# Side-chain replacements in an antibody Fv against a bacterial PIN domain-containing protein

The target, a bacterial PIN domain-containing protein: MIGVDTNLLVRYLAQDDTTQSPLASQIIDGFTPEAPGYISQVVLVETVRVLTRSYRMSREAVASVIETLLRAREIVVDRADAGYLALATYRATKADFSDALIAHGGLLAGCTETLTFDKLAADHAGMRLVSP

The starting Fv, numbered sequentially along its heavy (H:) and light (L:) chains: VH: QVQLVQSGAEVKKPGSSVKVSCKASGGTFSNYAYNWVRQAPGQGLEWMGGIDVIFNVANYAQKFQGRVTITADKSTSTAYMELSSLRSEDTAVYYCARNGDTRTDLGFAMEVWGQGTTVTVSS VL: QSVLTQPPSASGTPGQRVTISCSGSSSNFGRLSINWYQQLPGTAPKLLIYDNNKRHSGVPDRFSGSKSGTSASLAISGLQSEDEADYYCAAKLDGIVNFVFGGGIKLTVL

A model of the two together, with the target as the first chain:
Amino acid sequence: MIGVDTNLLVRYLAQDDTTQSPLASQIIDGFTPEAPGYISQVVLVETVRVLTRSYRMSREAVASVIETLLRAREIVVDRADAGYLALATYRATKADFSDALIAHGGLLAGCTETLTFDKLAADHAGMRLVSP
Amino acid sequence: QVQLVQSGAEVKKPGSSVKVSCKASGGTFSNYAYNWVRQAPGQGLEWMGGIDVIFNVANYAQKFQGRVTITADKSTSTAYMELSSLRSEDTAVYYCARNGDTRTDLGFAMEVWGQGTTVTVSS
Amino acid sequence: QSVLTQPPSASGTPGQRVTISCSGSSSNFGRLSINWYQQLPGTAPKLLIYDNNKRHSGVPDRFSGSKSGTSASLAISGLQSEDEADYYCAAKLDGIVNFVFGGGIKLTVL
């Protein structure tokens, strides 16, 4: 099982570097269910941020990327259970993916709630707003 | 060797929609990106948008954002482009084109082209 | 902005070497993979050159590509009457699927 860094994954997804993107494709296309690639939660969140902010992808397009990574048998995504829950919230609300992942990951770990100062996270990601 | 076979010519009225199909045969469909390129009479080539079939992610040129929808059906090995709110300026030949293999630098080029589909928009 | 600019026309005589240009205004031009397409009258475009200088399968070796600075070139040596066509440069832009074409250049063989 081989870990995939954010840069390598972005080269594969965006196909924007004439040297690194073919190499990324060769590496990722070489994964199998018996010898999978590994994507940590940090890499997943960073990838979503890069696709959204640097590549200005729509929420719908980003959601499709996340779902494809989660469903791929040749890819192991860290805490995929939290990932699927966060994806559902991301599609249904205006929540950032990272906020949805934080809230759902907390619930799966036994937290009764997740606290935030961020009104958008409270309104859309299932966190509780802390106010005076 | 893959071939892209497009649907036949269409005559449409202003305000209507057209949906053009592009069937891939003789090769793998699911591992490629597909593009739609149009050419109005006497004009150059214009990229409209495309779809990455692996991720089911479409992207569109700004000019067509909101009027074009590009989809793919893996079960029939067919890509589709639908253009809505048609105007006389949309009269053109519409081509589909598949990128090369992403494991090589052919992945940065439109390697295989369909025969084109003429869409005529007239009152 | 990744705008590719081509002159509207060029001409040559049989046997000559002709060079067709494509220029970009983007600071990213040096990182772009420039492709060249040939379009014969009434036909679909055909890939000639990819990744700046690589010939696609079946393309004669008298077609060659190069890139330097903010300019890319397609050279045709030993010009033949069947080379009379429109020629487009194109590039893949940043993003998952994103392309741009130059305006095209009509090559006339006199």
């Amino acid at each position: 099982m081989i870990g995939v860094d954010t840069n390598l994954l972005v080269r594969y997804l965006a196909q924007d570097d004439t040297t690194q993107s073919p190499l990324a494709s060769q590496i990722i296309d070489g994964f199998t269910p018996e010898a999978p690639g590994y994507i940590s939660q940090v890499v997943l969140v960073e990838t979503v941020r890069v696709l959204t902010r640097s590549y200005r992808m729509s929420r719908e397009a980003v959601a499709s990327v996340i779902e494809t990574l989660l469903r791929a048998r040749e890819i192991v995504v860290d805490r995929a259970d939290a990932g699927y829950l966060a994806l559902a919230t991301y599609r249904a609300t205006k929540a950032d993916f990272s906020d949805a992942l934080i809230a759902h990951g907390g619930l799966l770990a036994g937290c009764t709630e997740t606290l935030t100062f961020d009104k958008l996270a409270a309104d859309h990601a299932g966190m509780r707003l802390v106010s005076p | 060797q893959v071939q892209l076979v497009q649907s036949g010519a269409e005559v449409k009225k202003p305000g209507s929609s057209v949906k053009v199909s592009c069937k891939a045969s003789g090769g793998t469909f699911s591992n490629y990106a597909y593009n739609w390129v149009r050419q109005a009479p006497g004009q150059g080539l214009e990229w409209m948008g495309g779809i990455d079939v692996i991720f089911n992610v479409a992207n569109y040129a700004q000019k067509f954002q909101g009027r074009v929808t590009i989809t793919a059906d893996k079960s029939t090995s067919t890509a589709y482009m639908e253009l809505s709110s048609l105007r006389s300026e949309d009269t053109a030949v519409y081509y589909c084109a598949r990128n090369g293999d992403t494991r090589t630098d052919l992945g940065f080029a439109m390697e295989v082209w369909g025969q084109g589909t003429t869409v005529t928009v007239s009152s | 902005q990744s705008v590719l600019t081509q002159p509207p026309s060029a001409s040559g005589t049989p046997g000559q070497r002709v060079t067709i240009s494509c220029s970009g205004s983007s600071s990213n031009f040096g990182r772009l993979s420039i492709n060249w397409y040939q379009q014969l009258p009434g036909t679909a475009p055909k890939l000639l050159i990819y990744d700046n200088n690589k010939r696609h399968s079946g393309v004669p070796d008298r077609f060659s590509g190069s890139k330097s600075g903010t300019s890319a070139s397609l050279a045709i040596s030993g010009l033949q009457s069947e080379d009379e066509a429109d020629y487009y440069c194109a590039a893949k832009l940043d993003g998952i699927v994103n392309f741009v074409f130059g305006g095209g250049i009509k090559l006339t063989v006199l």

Every structure and binding outcome here was predicted by computation, not measured.

## H:Arg103 to isoleucine and L:Lys92 to tyrosine

With isoleucine in place of H:Arg103 and tyrosine in place of L:Lys92, predicted affinity was far lower. In the starting design, the CDR-H3 arginine lay against the target's Ser25, Gln26 and Asp29, while the CDR-L3 lysine hydrogen-bonded to the target backbone at Ala14 and Gln15. The candidate could not be placed reliably, and neither replacement could be blamed alone. The start remained the parent sequence.

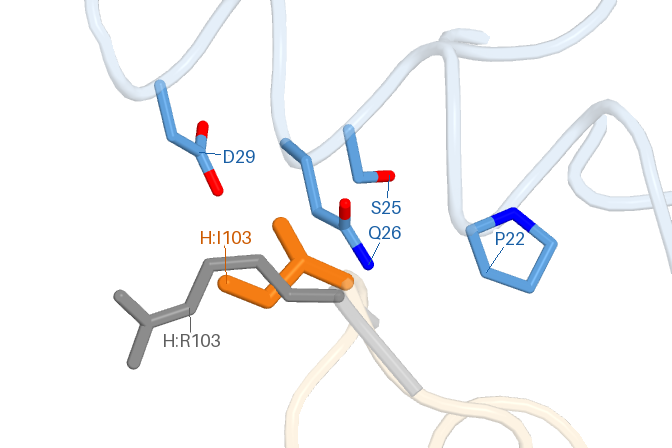
Isoleucine in place of H:Arg103, overlaid on the earlier pose, with the old side chain gray, the new one orange and target residues Pro22, Ser25, Gln26 and Asp29 blue. Here and below, any dashes link polar atoms that lie close in one sampled model; the discussion ignores those that don't recur across predictions.

## L:Gly95 to phenylalanine

Phenylalanine in place of L:Gly95 came out ahead in the prediction and entered the parent sequence. The glycine, in CDR-L3, had only grazed the target's Ala14 and Tyr55. The new ring rested against target residues Tyr55 and Met57, both suitable partners for a hydrophobic group. A close approach between L:Asp94 and the target's Asp16 also disappeared, which may have eased repulsion between their negative charges.

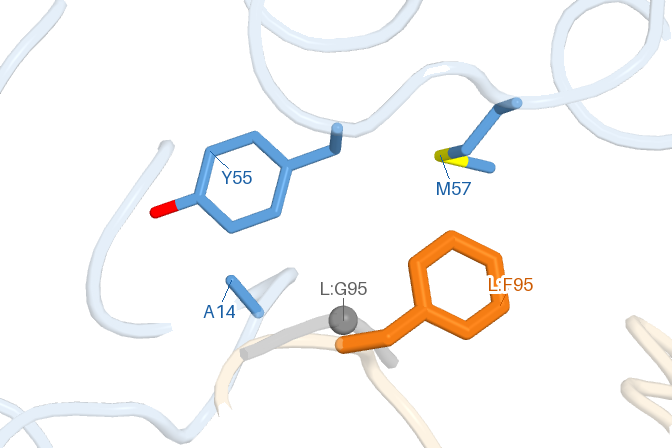
Phenylalanine in place of L:Gly95, with the target's Ala14, Tyr55 and Met57.

## H:Ile54 to lysine

The modelled interface improved with lysine in place of H:Ile54, and this replacement was also carried forward. At this CDR-H2 position, isoleucine had made little contact with the target's Tyr12 and Thr68. Lysine, longer and tipped with a positive charge, formed a hydrogen bond to Tyr12 and a salt bridge with the target's Asp29. These gains appeared to outweigh the loss of contact between H:Arg103 and that same aspartate.

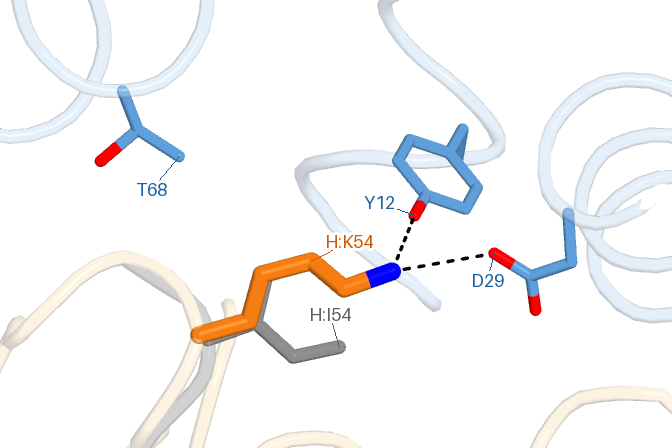
Lysine in place of H:Ile54, with the target's Tyr12, Asp29 and Thr68.

## H:Arg103 to tyrosine

A candidate with tyrosine in place of H:Arg103 ranked far lower than the parent sequence. Arginine had rested on the target's Ser25 and Gln26 and made a backbone hydrogen bond to the latter. Tyrosine yielded no dependable pose, so its contacts were unknown. A bulky, neutral ring may have been a poor substitute for a flexible, positive side chain near the target's Asp29.

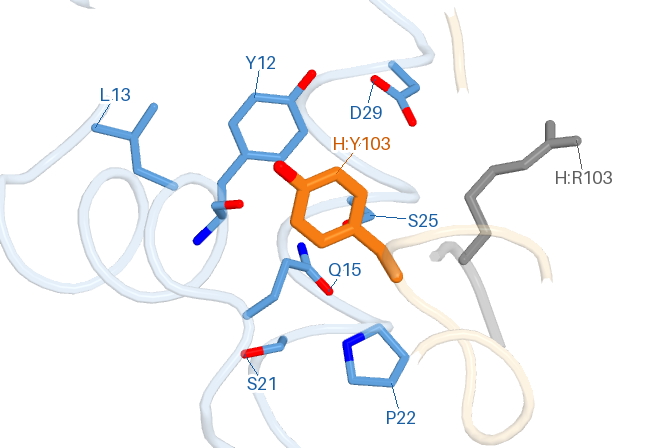
Tyrosine in place of H:Arg103, overlaid on the earlier pose, with target residues including Pro22, Ser25 and Asp29.

## H:Lys54 to arginine and L:Phe95 to histidine

Predicted affinity was about the same with arginine in place of H:Lys54 and histidine in place of L:Phe95, so the parent sequence stood. Arginine gave up the salt bridge and hydrogen-bonded to the target backbone at Tyr12 and Leu13. Histidine lost contact with the target's Met57 but stayed against Tyr55 and bonded to its backbone. L:Ile96 also gained contact with the target's Leu13. The gains and losses may have roughly cancelled.

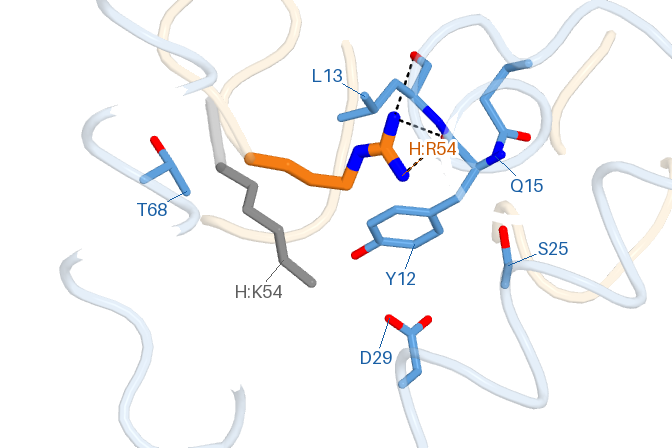
Arginine in place of H:Lys54, with target residues including Tyr12, Leu13 and Asp29.

## L:Phe95 to leucine

Leucine in place of L:Phe95 ranked about level and was not kept. It only brushed the target's Ala14 and Tyr55, giving up the ring's packing on Tyr55 and Met57, while neighbouring L:Ile96 settled against the target's Leu13. Aromatic packing therefore seemed dispensable here. Part of the earlier gain may have come simply from replacing glycine, which tends to leave a loop flexible.

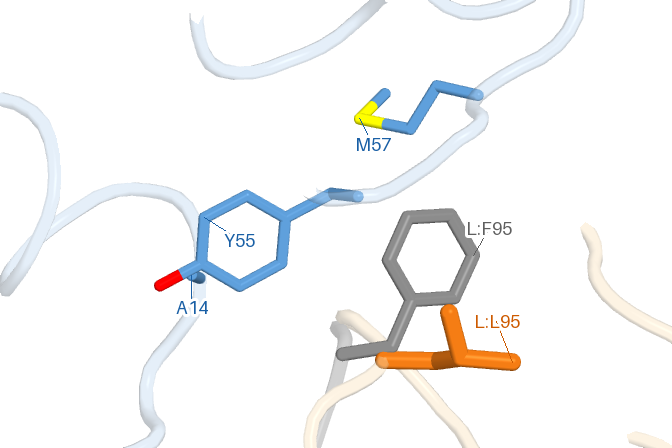
Leucine in place of L:Phe95, with the target's Ala14, Tyr55 and Met57.

## H:Asn56 to serine

The prediction hardly moved with serine in place of H:Asn56, and asparagine stayed. Both side chains sat at the fringe of the interface in CDR-H2, scarcely reaching the target's Ser64. Elsewhere, H:Thr102 lost a hydrogen bond to the target's Ser25, L:Phe95 left the target's Tyr55, and L:Ile96 met the target's Leu13, with little net effect.

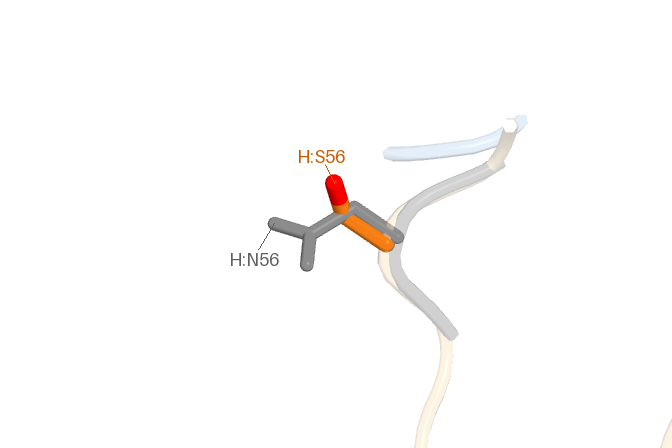
Serine in place of H:Asn56, with no target residue near enough to be drawn.

## L:Phe95 to methionine

With methionine in place of L:Phe95, the candidate was predicted to bind about as well as the parent sequence, which was retained. Like leucine, methionine traded the ring's packing for glancing contact with the target's Ala14 and Tyr55. L:Ile96 again reached the target's Leu13, and H:Phe55 gained a backbone hydrogen bond to the target's Ser64. This CDR-L3 position appeared tolerant of different shapes.

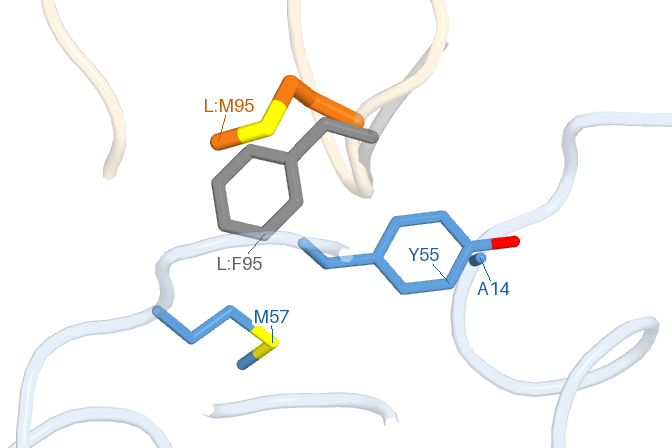
Methionine in place of L:Phe95, with the target's Ala14, Tyr55 and Met57.

## H:Val57 to tryptophan and H:Phe108 to leucine

Tryptophan in place of H:Val57, together with leucine in place of H:Phe108, came out far behind in the prediction. In CDR-H2, tryptophan exchanged valine's contact with the target's Ala61 for Leu13, Met57 and Val65. In CDR-H3, phenylalanine had covered the target loop from Gln15 to Thr18, along with Ser21 and Pro22, whereas leucine reached only Thr18. H:Thr102 also lost a hydrogen bond to the target's Ser25. Removing the broad, flat ring was a plausible cause, although the tryptophan could have contributed.

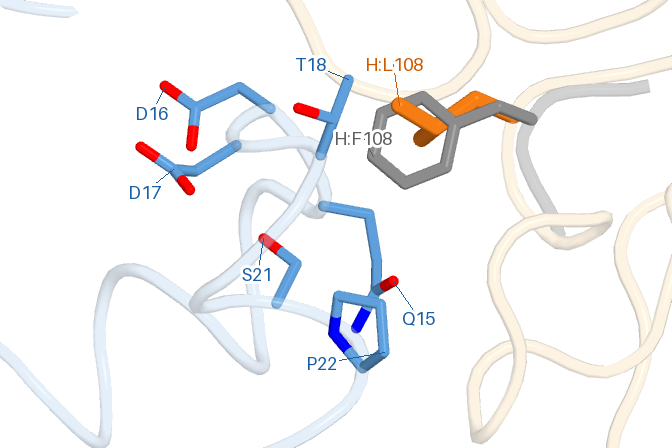
Leucine in place of H:Phe108, with the target's Gln15 to Thr18, Ser21 and Pro22.

## H:Lys54 to arginine and H:Arg103 to serine

The modelled interface deteriorated sharply with arginine in place of H:Lys54 and serine in place of H:Arg103. This time the new arginine only skimmed the target's Tyr12, Gln15 and Thr68, replacing neither the lysine's hydrogen bond nor its salt bridge. Serine preserved the contacts with the target's Ser25 and Gln26 but removed a positive charge. The pair may have left the target's Asp29 without a good electrostatic partner.

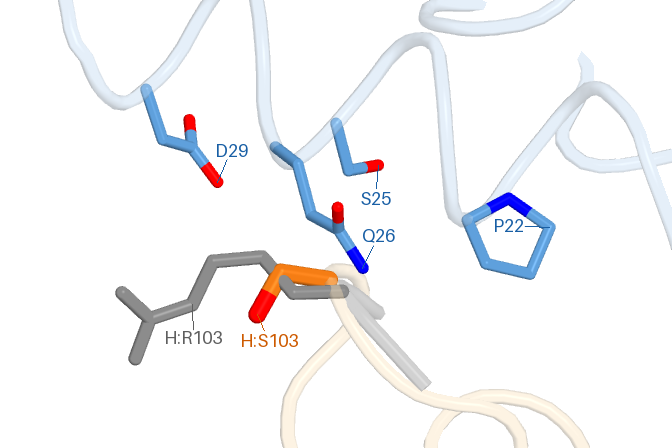
Serine in place of H:Arg103, with the target's Pro22, Ser25, Gln26 and Asp29.

## H:Phe55 to arginine

A candidate carrying arginine in place of H:Phe55 was predicted to bind worse. The CDR-H2 ring had occupied a largely hydrophobic patch formed by the target's Tyr12, Leu13, Val65 and Thr68. Arginine left Val65 and Thr68, lay along Tyr12, Leu13 and Gln15, and hydrogen-bonded to Ser25 and the Tyr12 backbone. Meanwhile, H:Lys54 and H:Thr102 lost hydrogen bonds, and H:Val57 came away from the target's Ala61. The new polar contacts apparently did not repay that disruption.

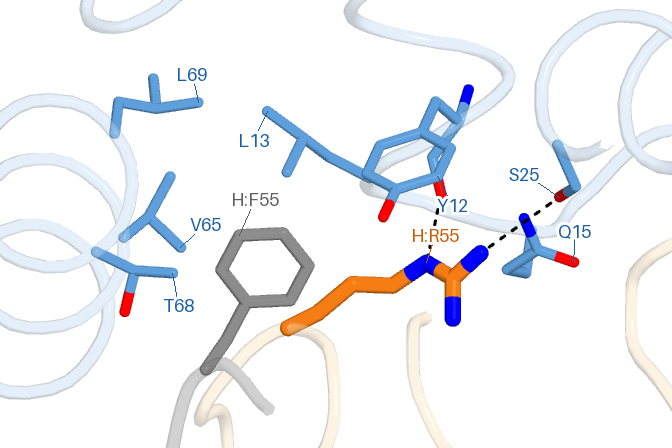
Arginine in place of H:Phe55, with target residues including Tyr12, Leu13, Ser25, Val65 and Thr68.

## H:Asp105 to alanine and L:Ile96 to arginine

Predicted affinity was higher with alanine in place of H:Asp105 and arginine in place of L:Ile96, and both joined the parent sequence. In CDR-H3, alanine had as little contact with the target's Pro22 as aspartate had. In CDR-L3, isoleucine's packing against the target's Met57 gave way to a hydrogen bond between the backbones of L:Arg96 and the target's Ala14.

That bond did not involve the arginine side chain, so the contacts offered only a partial explanation. Both replacements made the binder more positive, which may have suited a target site containing Asp16, Asp17 and Asp29, but neither was tested alone.

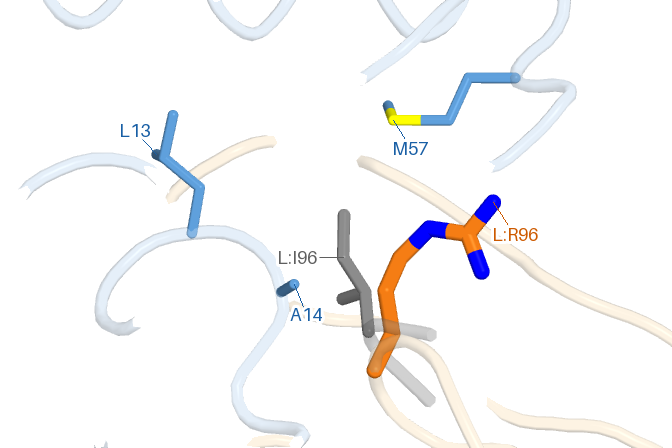
Arginine in place of L:Ile96, with the target's Leu13, Ala14 and Met57.

## H:Phe55 and H:Phe108 to tyrosine

With tyrosine in place of both H:Phe55 and H:Phe108, the candidate ranked far lower. The original rings had fitted against the target's hydrophobic patch and its Gln15 to Thr18 loop, respectively, and no reliable pose emerged for the tyrosines. An added hydroxyl needs room and, if buried, a hydrogen-bond partner. Either site might have failed to provide these.

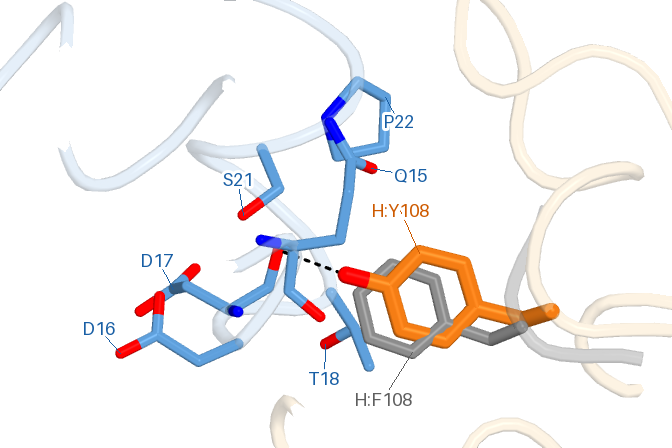
Tyrosine in place of H:Phe108, with the target's Gln15 to Thr18, Ser21 and Pro22.

## H:Arg103 to lysine

Lysine in place of H:Arg103 left predicted affinity essentially unchanged, and arginine was retained. Lysine reproduced the packing against the target's Ser25 and Gln26 and the backbone hydrogen bond to Gln26. Serine had kept those contacts too, in a candidate that fared much worse. Length and positive charge may therefore have mattered, although the serine had come with a second replacement.

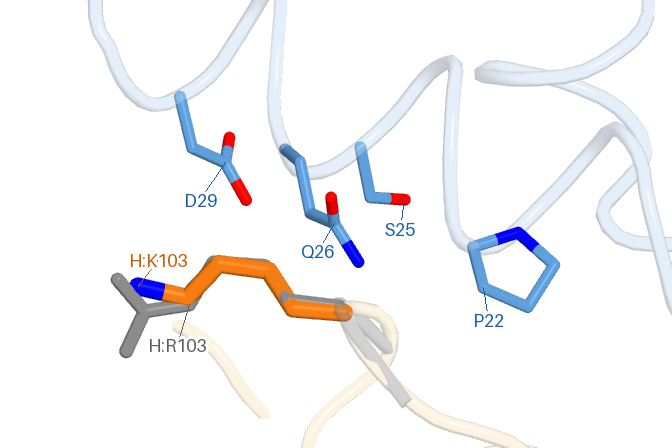
Lysine in place of H:Arg103, with the target's Pro22, Ser25, Gln26 and Asp29.

## H:Phe108 to histidine and L:Ser33 to arginine

Histidine in place of H:Phe108, paired with arginine in place of L:Ser33, came out far behind in the prediction. The smaller, more polar ring exchanged phenylalanine's broad packing for a hydrogen bond to the target backbone at Gln15. In CDR-L1, arginine kept serine's contact with the target's Thr18 and added a hydrogen bond to it. The pose shifted, however, and L:Arg96 lost its bond to the target's Ala14. Lost packing was again a likely cause, though the two effects could not be separated.

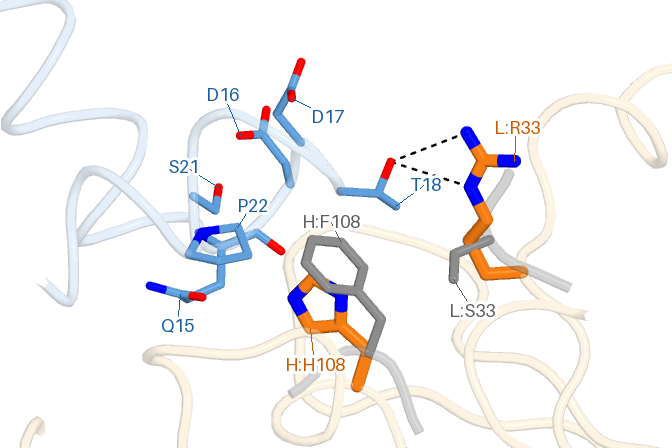
Histidine in place of H:Phe108 and arginine in place of L:Ser33, with the target's Gln15 to Thr18, Ser21 and Pro22.

## The design with H:Lys54, H:Ala105, L:Phe95 and L:Arg96

The best design overall carried these four replacements. It was predicted to bind far better than the start, and its interface was modelled with confidence.

Its sequence: VH: QVQLVQSGAEVKKPGSSVKVSCKASGGTFSNYAYNWVRQAPGQGLEWMGGIDVKFNVANYAQKFQGRVTITADKSTSTAYMELSSLRSEDTAVYYCARNGDTRTALGFAMEVWGQGTTVTVSS VL: QSVLTQPPSASGTPGQRVTISCSGSSSNFGRLSINWYQQLPGTAPKLLIYDNNKRHSGVPDRFSGSKSGTSASLAISGLQSEDEADYYCAAKLDFRVNFVFGGGIKLTVL

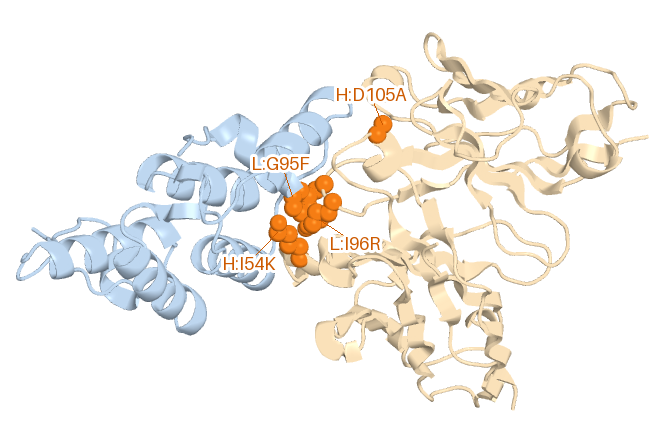
The whole final complex, with the target pale blue, the binder pale orange and the side chains that differ from the start as orange spheres.

## What this target wants from a binder

The predictions favored two phenylalanines as anchors: H:Phe55 on the target's Tyr12, Leu13, Val65 and Thr68, and H:Phe108 across its Gln15 to Thr18 loop, Ser21 and Pro22. They also favored long, positive side chains near the target's Ser25 to Asp29 stretch, with lysine at H:54 and arginine or lysine at H:103.

In CDR-L3, L:Lys92 and L:Arg96 hydrogen-bonded to the target backbone, though the arginine's benefit was seen only alongside H:Ala105. At L:95, phenylalanine ranked above glycine, and leucine or methionine served about equally well.

The changes to avoid were arginine at H:55, tyrosine at H:103 and, judging from paired replacements, other neutral residues at H:103 or substitutes for H:Phe108. Every candidate that altered either anchoring ring ranked lower, even when it gained new hydrogen bonds.